Substitutions in a nanobody directed at an archaeal lipoate–protein ligase

The target was lipoate–protein ligase from Candidatus Bathyarchaeota archaeon.

Target sequence: MSGANSKIFLLALKTLNLSAGSLKIFLFWWFSMLRAEYKAEGGKLIKVQLKKEDDKIGFIRITGDFFMHPEDLIEDFEKALLGCPINEDVITKVIRDFINERRATLLGATPEDFAKCIIKAGGNVG

Starting nanobody, numbered sequentially along the chain: EVQLVESGGGLVQAGESLRLSCAASGSIGDIYTAGWYRQPPGKQREGVAAIYPRGNTTYAESVKGRFAISKANAKNTVYLQMNSLRPEDTAVYYCKVLDSSDYYWGQGTQVTVSS

All structures and binding outcomes here were predicted by computation, and none was measured.

Step 1 made Tyr52Asp/Leu98Asn in the starting nanobody, the first incumbent, or best design so far. Tyr52 in CDR2 had rested against target Ala80 and Phe98, and Leu98 in CDR3 against target Lys93. The variant ranked far lower and had no reliable binding pose. Both substitutions probably removed useful nonpolar surface, though their effects could not be separated.

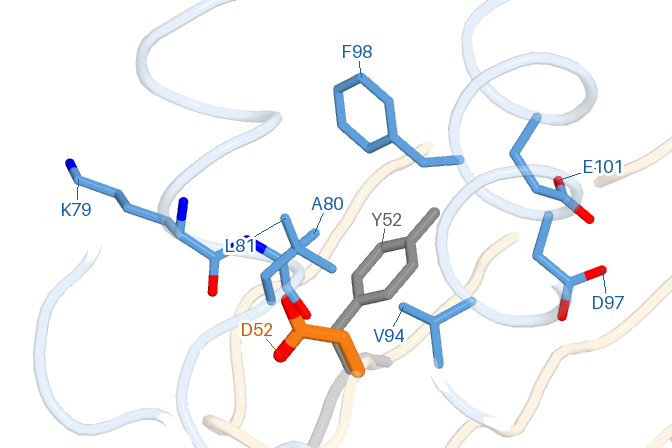
Tyr52Asp overlaid on the incumbent's pose near target Ala80 and Phe98, with the old side chain gray, the new one orange and target residues blue. Throughout, dashed lines are the polar contacts of just the one model drawn; a bond that most other predictions lack is treated as absent in the text.

Step 2, Lys96His, replaced a CDR3 lysine that formed a salt bridge with target Asp97. Predicted binding was essentially unchanged, and the incumbent stayed. Histidine only grazed Asp97, which suggested that the bridge contributed little.

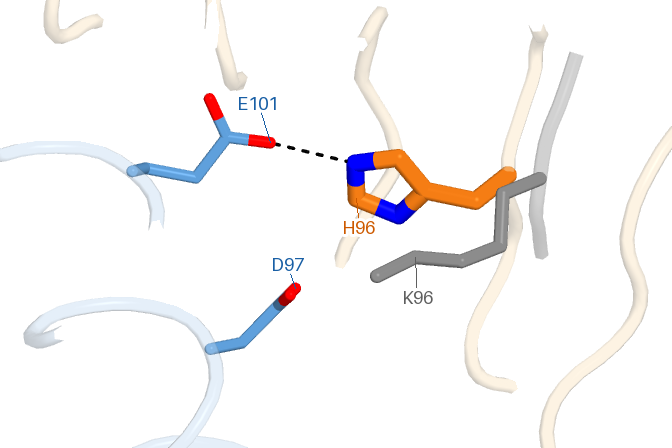
Lys96His beside target Asp97 and Glu101.

In step 3, Tyr32His changed a CDR1 ring that lay against target Pro85 and Val90. The variant was predicted to bind far more weakly. It could not be placed with confidence, perhaps because a smaller, more polar ring covered this hydrophobic patch poorly.

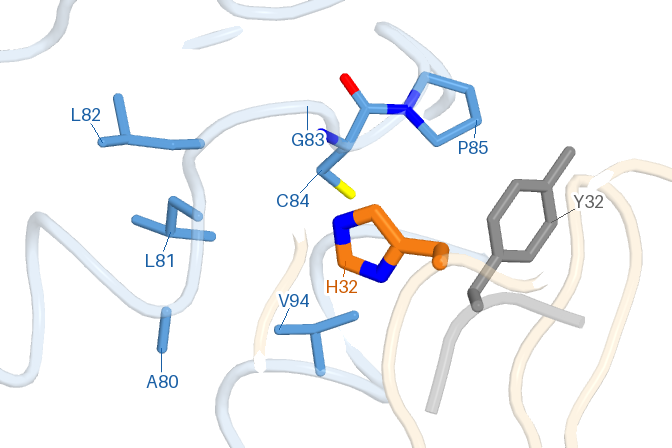
Tyr32His near target Cys84, Pro85 and Val94.

Step 4 was Arg54Glu in CDR2. The arginine had paired with target Glu53, hydrogen-bonded to the backbone of target Ile57, and met target Leu82 through both packing and a backbone-to-backbone hydrogen bond. The substitution was computed to be strongly unfavorable. No dependable pose emerged, and repulsion between the new glutamate and Glu53 was a plausible cause.

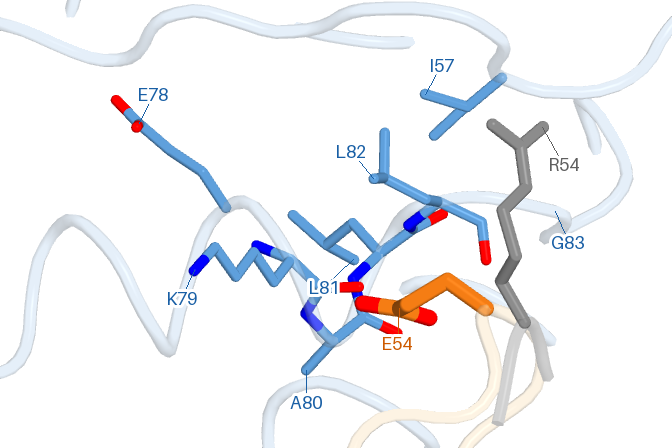
Arg54Glu overlaid on the incumbent's pose near target Ile57 and Leu82.

Step 5 tried Ser101Asp, at a CDR3 residue whose backbone hydrogen-bonded to target Lys93. This design ranked lower. Its placement was uncertain, and the earlier contact did not explain the result, since aspartate offers the same backbone groups.

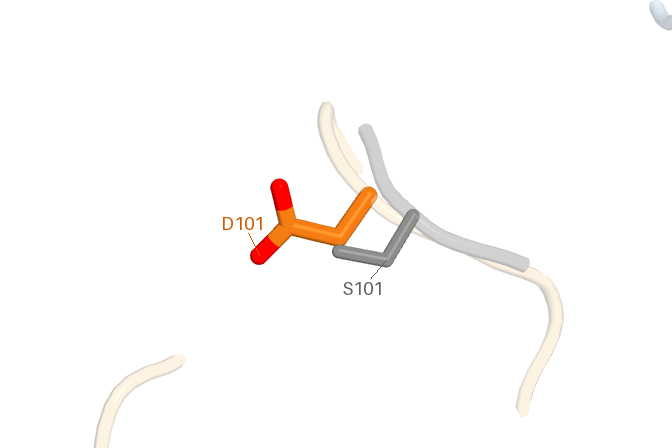
Ser101Asp, with no target residue near enough to be drawn.

Step 6 made Arg54Thr/Ser100Trp, replacing the partner of target Glu53 and a CDR3 serine that brushed target Val90. The pair was far inferior by the score and gave no trustworthy complex. A branched threonine might have strained CDR2, or the bulky tryptophan might have crowded the interface.

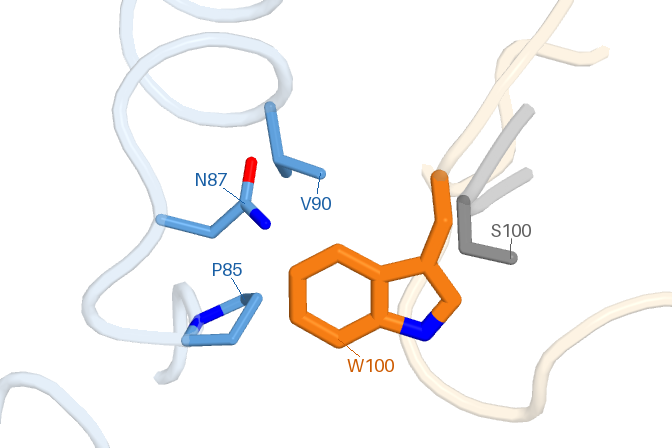
Ser100Trp overlaid on the incumbent's pose near target Pro85, Asn87 and Val90.

Step 7, Arg54Gly/Asp102Asn, changed the same arginine and a CDR3 aspartate in faint contact with target Lys93. It ranked about level with the incumbent, which was retained. Gly54 kept the backbone hydrogen bond to target Leu82, Asn102 made no lasting contact, and binder Pro53 gained packing against target Val94. The arginine's salt bridge thus appeared dispensable, at least in this pairing, so step 4 probably reflected the added negative charge more than the lost bridge.

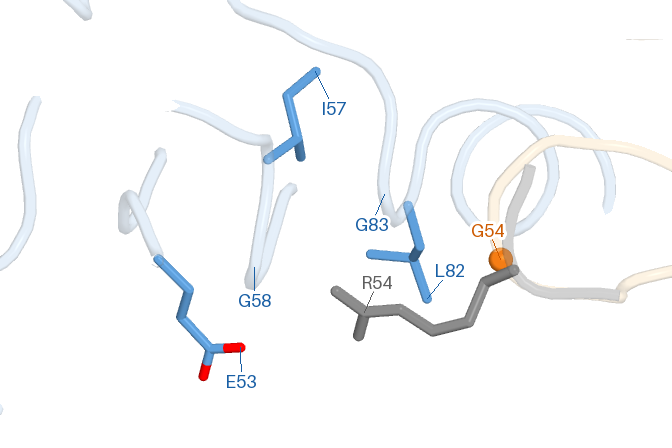
Arg54Gly with target Glu53, Ile57 and Leu82.

In step 8, Thr58Trp enlarged a CDR2 residue that leaned on target Arg102. The variant was predicted to bind more tightly and became the incumbent. Trp58 lay against both Glu101 and Arg102 of the target, while binder Tyr52 gained a hydrogen bond to that glutamate. The broad indole probably covered the aliphatic stems of these charged helix residues better than threonine could.

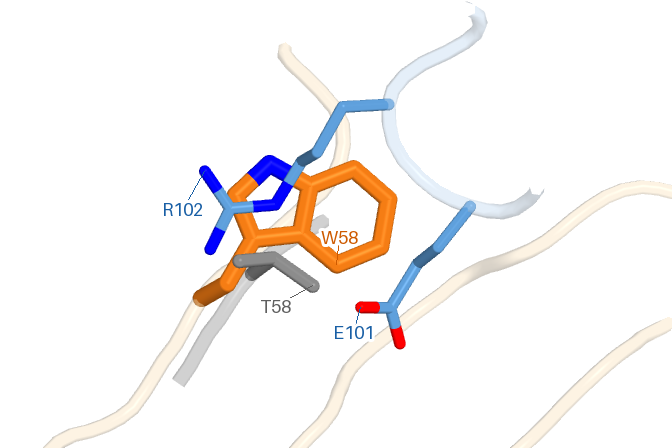
Thr58Trp beside target Glu101 and Arg102.

Step 9 made Thr33Arg in CDR1, where threonine had contacted target Val94. The substitution was computed to be favorable and was carried forward. Arg33 lay along target Asp97 and formed salt bridges with both Asp97 and Glu101. Binder Tyr32 and Tyr52 gained packing, while Pro53 and Arg54 each lost a contact. The likely benefit was a long, positive side chain spanning two acids one helical turn apart.

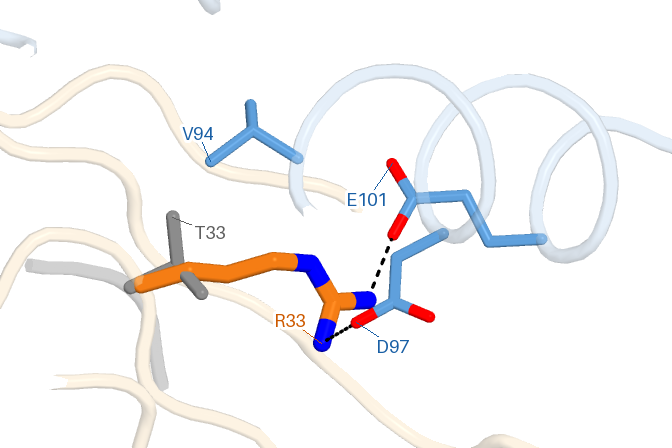
Thr33Arg with target Val94, Asp97 and Glu101.

Step 10 introduced Pro53Ala/Ser100Ala. The CDR2 proline had sat against target Gly83, and the serine had just reached target Val90. The pair ranked higher, giving a new incumbent. Both alanines kept their predecessors' contacts, which left the gain unexplained.

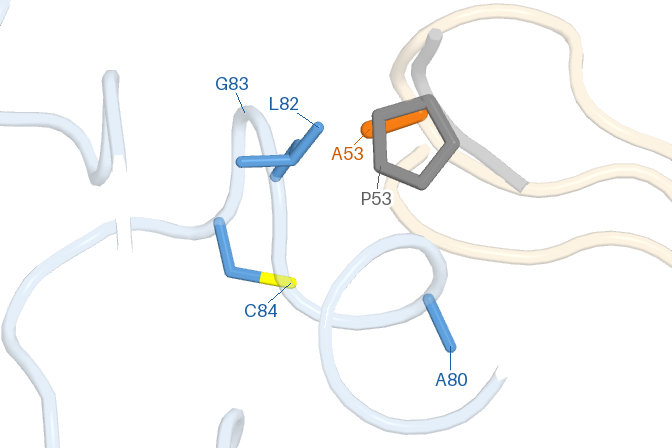
Pro53Ala near target Leu82, Gly83 and Cys84.

Step 11 was Tyr32His/Tyr103Phe. Tyr32 by then touched target Lys56, Cys84, Pro85 and Val90, while Tyr103 in CDR3 lay against target Lys93 and Asp97, hydrogen-bonding to the aspartate and the lysine's backbone. The variant was predicted to bind much more weakly. His32 retained only the Lys56 contact, and Phe103 kept its packing without the hydrogen bonds. Given step 3, histidine's poor coverage of the hydrophobic patch could have accounted for the drop.

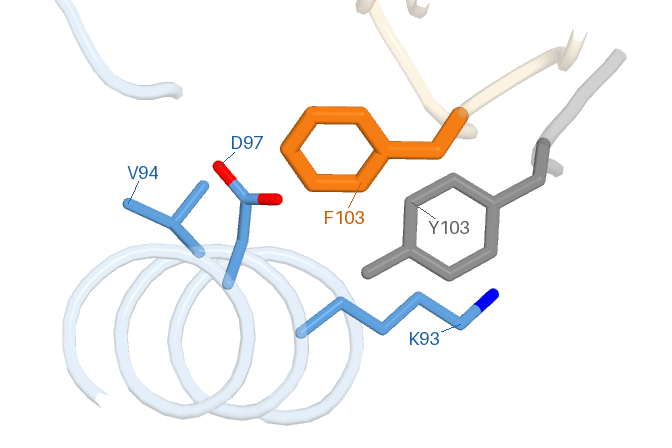
Tyr103Phe with target Lys93, Val94 and Asp97.

Step 12 made Tyr52His/Leu98Trp. Tyr52 had contacted target Ala80, Val94 and Glu101, with a hydrogen bond to the glutamate, and Leu98 had met target Lys93. The design ranked far lower, and its pose was unresolved. As in step 1, the original side chains seemed to fit better, but neither position could be singled out.

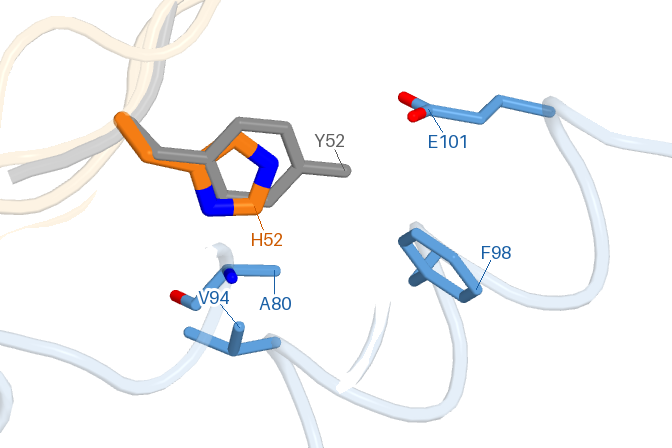
Tyr52His overlaid on the incumbent's pose near target Ala80, Val94, Phe98 and Glu101.

Step 13, Tyr32Phe/Arg54Met/Tyr103Ile, altered the ring on the target's Pro85 patch, the partner of target Glu53, and the tyrosine across target Lys93 and Asp97. The combination was inferior by the score. Phe32 stayed on the patch but left target Lys56, Met54 touched only target Leu82, and Ile103 scarcely reached Asp97. Contacts elsewhere shifted too, so no single cause stood out.

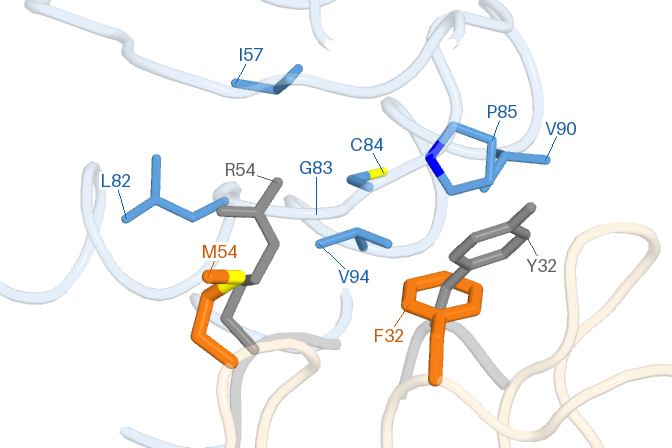
Tyr32Phe/Arg54Met near target Leu82, Cys84, Pro85 and Val90.

In step 14, Leu98Lys replaced the leucine resting on target Lys93. It was computed to be highly unfavorable, and no convincing pose was found. Leucine probably suited the hydrocarbon stem of Lys93, whereas a second lysine was more polar and brought a like charge.

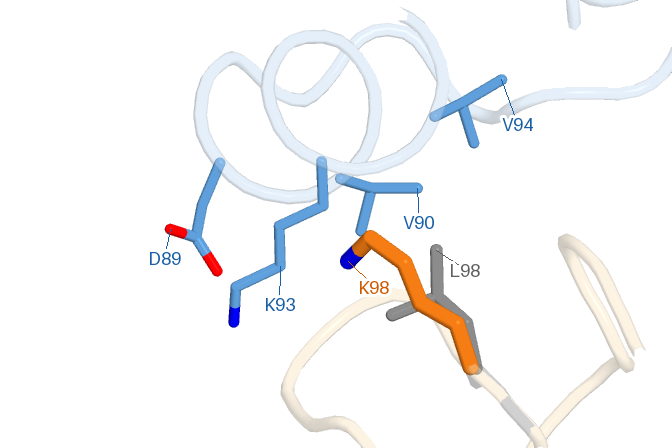
Leu98Lys overlaid on the incumbent's pose near target Val90, Lys93 and Val94.

Step 15 made Asn56Gln/Leu98Thr/Ala100Phe. Asn56 in CDR2 had contacted target Lys79, Leu98 had covered target Lys93, and Ala100 had skimmed target Val90. The variant ranked far lower and lacked a reliable pose. Losing leucine was a plausible contributor after step 14, though bulk at position 100 could also have mattered.

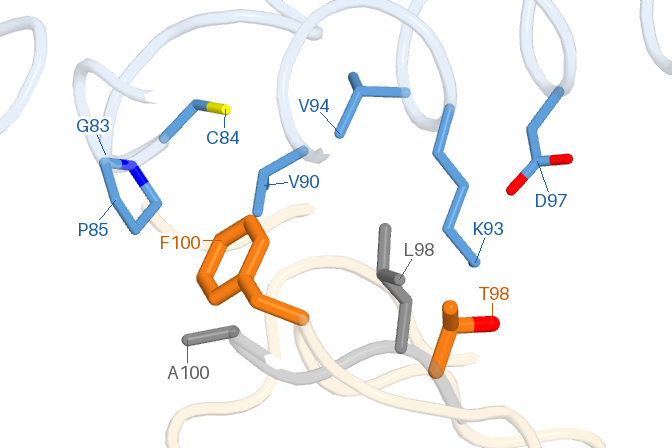
Leu98Thr/Ala100Phe near target Pro85, Val90 and Lys93.

Step 16 was Ala50Gln/Ala100Met/Asp102Ser. The alanines had lightly touched target Glu101 and Val90, respectively, and Asp102 by then formed a salt bridge with target Lys93. Binding was predicted to be far weaker. With the pose uncertain, crowding by the larger side chains and loss of the bridge both remained possible explanations.

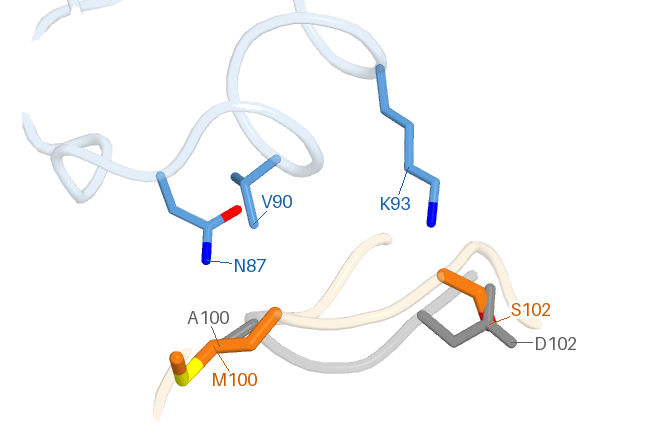
Ala100Met/Asp102Ser overlaid on the incumbent's pose near target Asn87, Val90 and Lys93.

Step 17 introduced Asp30Glu/Asn56Ser/Tyr103Asp. Asp30 in CDR1 had formed a salt bridge with target Lys56, Asn56 had rested on target Lys79, and Tyr103 had packed and hydrogen-bonded across target Lys93 and Asp97. The variant ranked higher and became the incumbent. Glu30 kept the bridge, Ser56 only brushed target Lys79 and Ala80, and Asp103 sat near the like-charged target Asp97. These contacts did not explain the gain, and no one substitution could be credited.

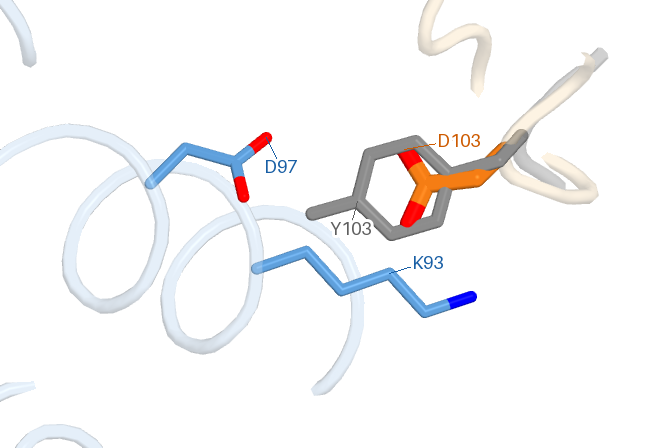
Tyr103Asp beside target Lys93 and Asp97.

The best design overall carried Asp30Glu/Thr33Arg/Pro53Ala/Asn56Ser/Thr58Trp/Ser100Ala/Tyr103Asp. It ranked far higher than the start, and its interface was modelled with confidence.

Final sequence: EVQLVESGGGLVQAGESLRLSCAASGSIGEIYRAGWYRQPPGKQREGVAAIYARGSTWYAESVKGRFAISKANAKNTVYLQMNSLRPEDTAVYYCKVLDASDDYWGQGTQVTVSS

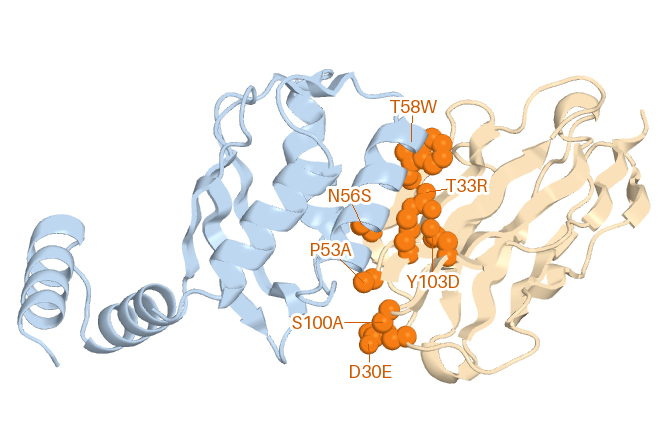
The whole final complex, with the target pale blue, the binder pale orange and side chains that differ from the start as orange spheres.

Along the target helix from Lys93 to Arg102, the predictions favored a binder combining complementary charge with broad packing. The clearest gains came from Arg33, bridging target Asp97 and Glu101, and Trp58, covering target Glu101 and Arg102. They also favored keeping nonpolar Leu98 against target Lys93 and aromatic Tyr32 over target Pro85 and Val90. Binder Tyr52 was well embedded, although it was never changed alone. Alanines at binder positions 53 and 100 were favored as a pair, and acids at 30 and 102 met target lysines, with their individual worth untested.

The predictions disfavored histidine at binder position 32, glutamate at 54, lysine at 98 and aspartate at 101. Bulky residues at 100 appeared only in much lower-ranked designs, though always alongside other substitutions. By contrast, binder Lys96, Arg54 and Tyr103 could each be replaced in at least one design without a predicted loss, despite their salt bridges or hydrogen bonds.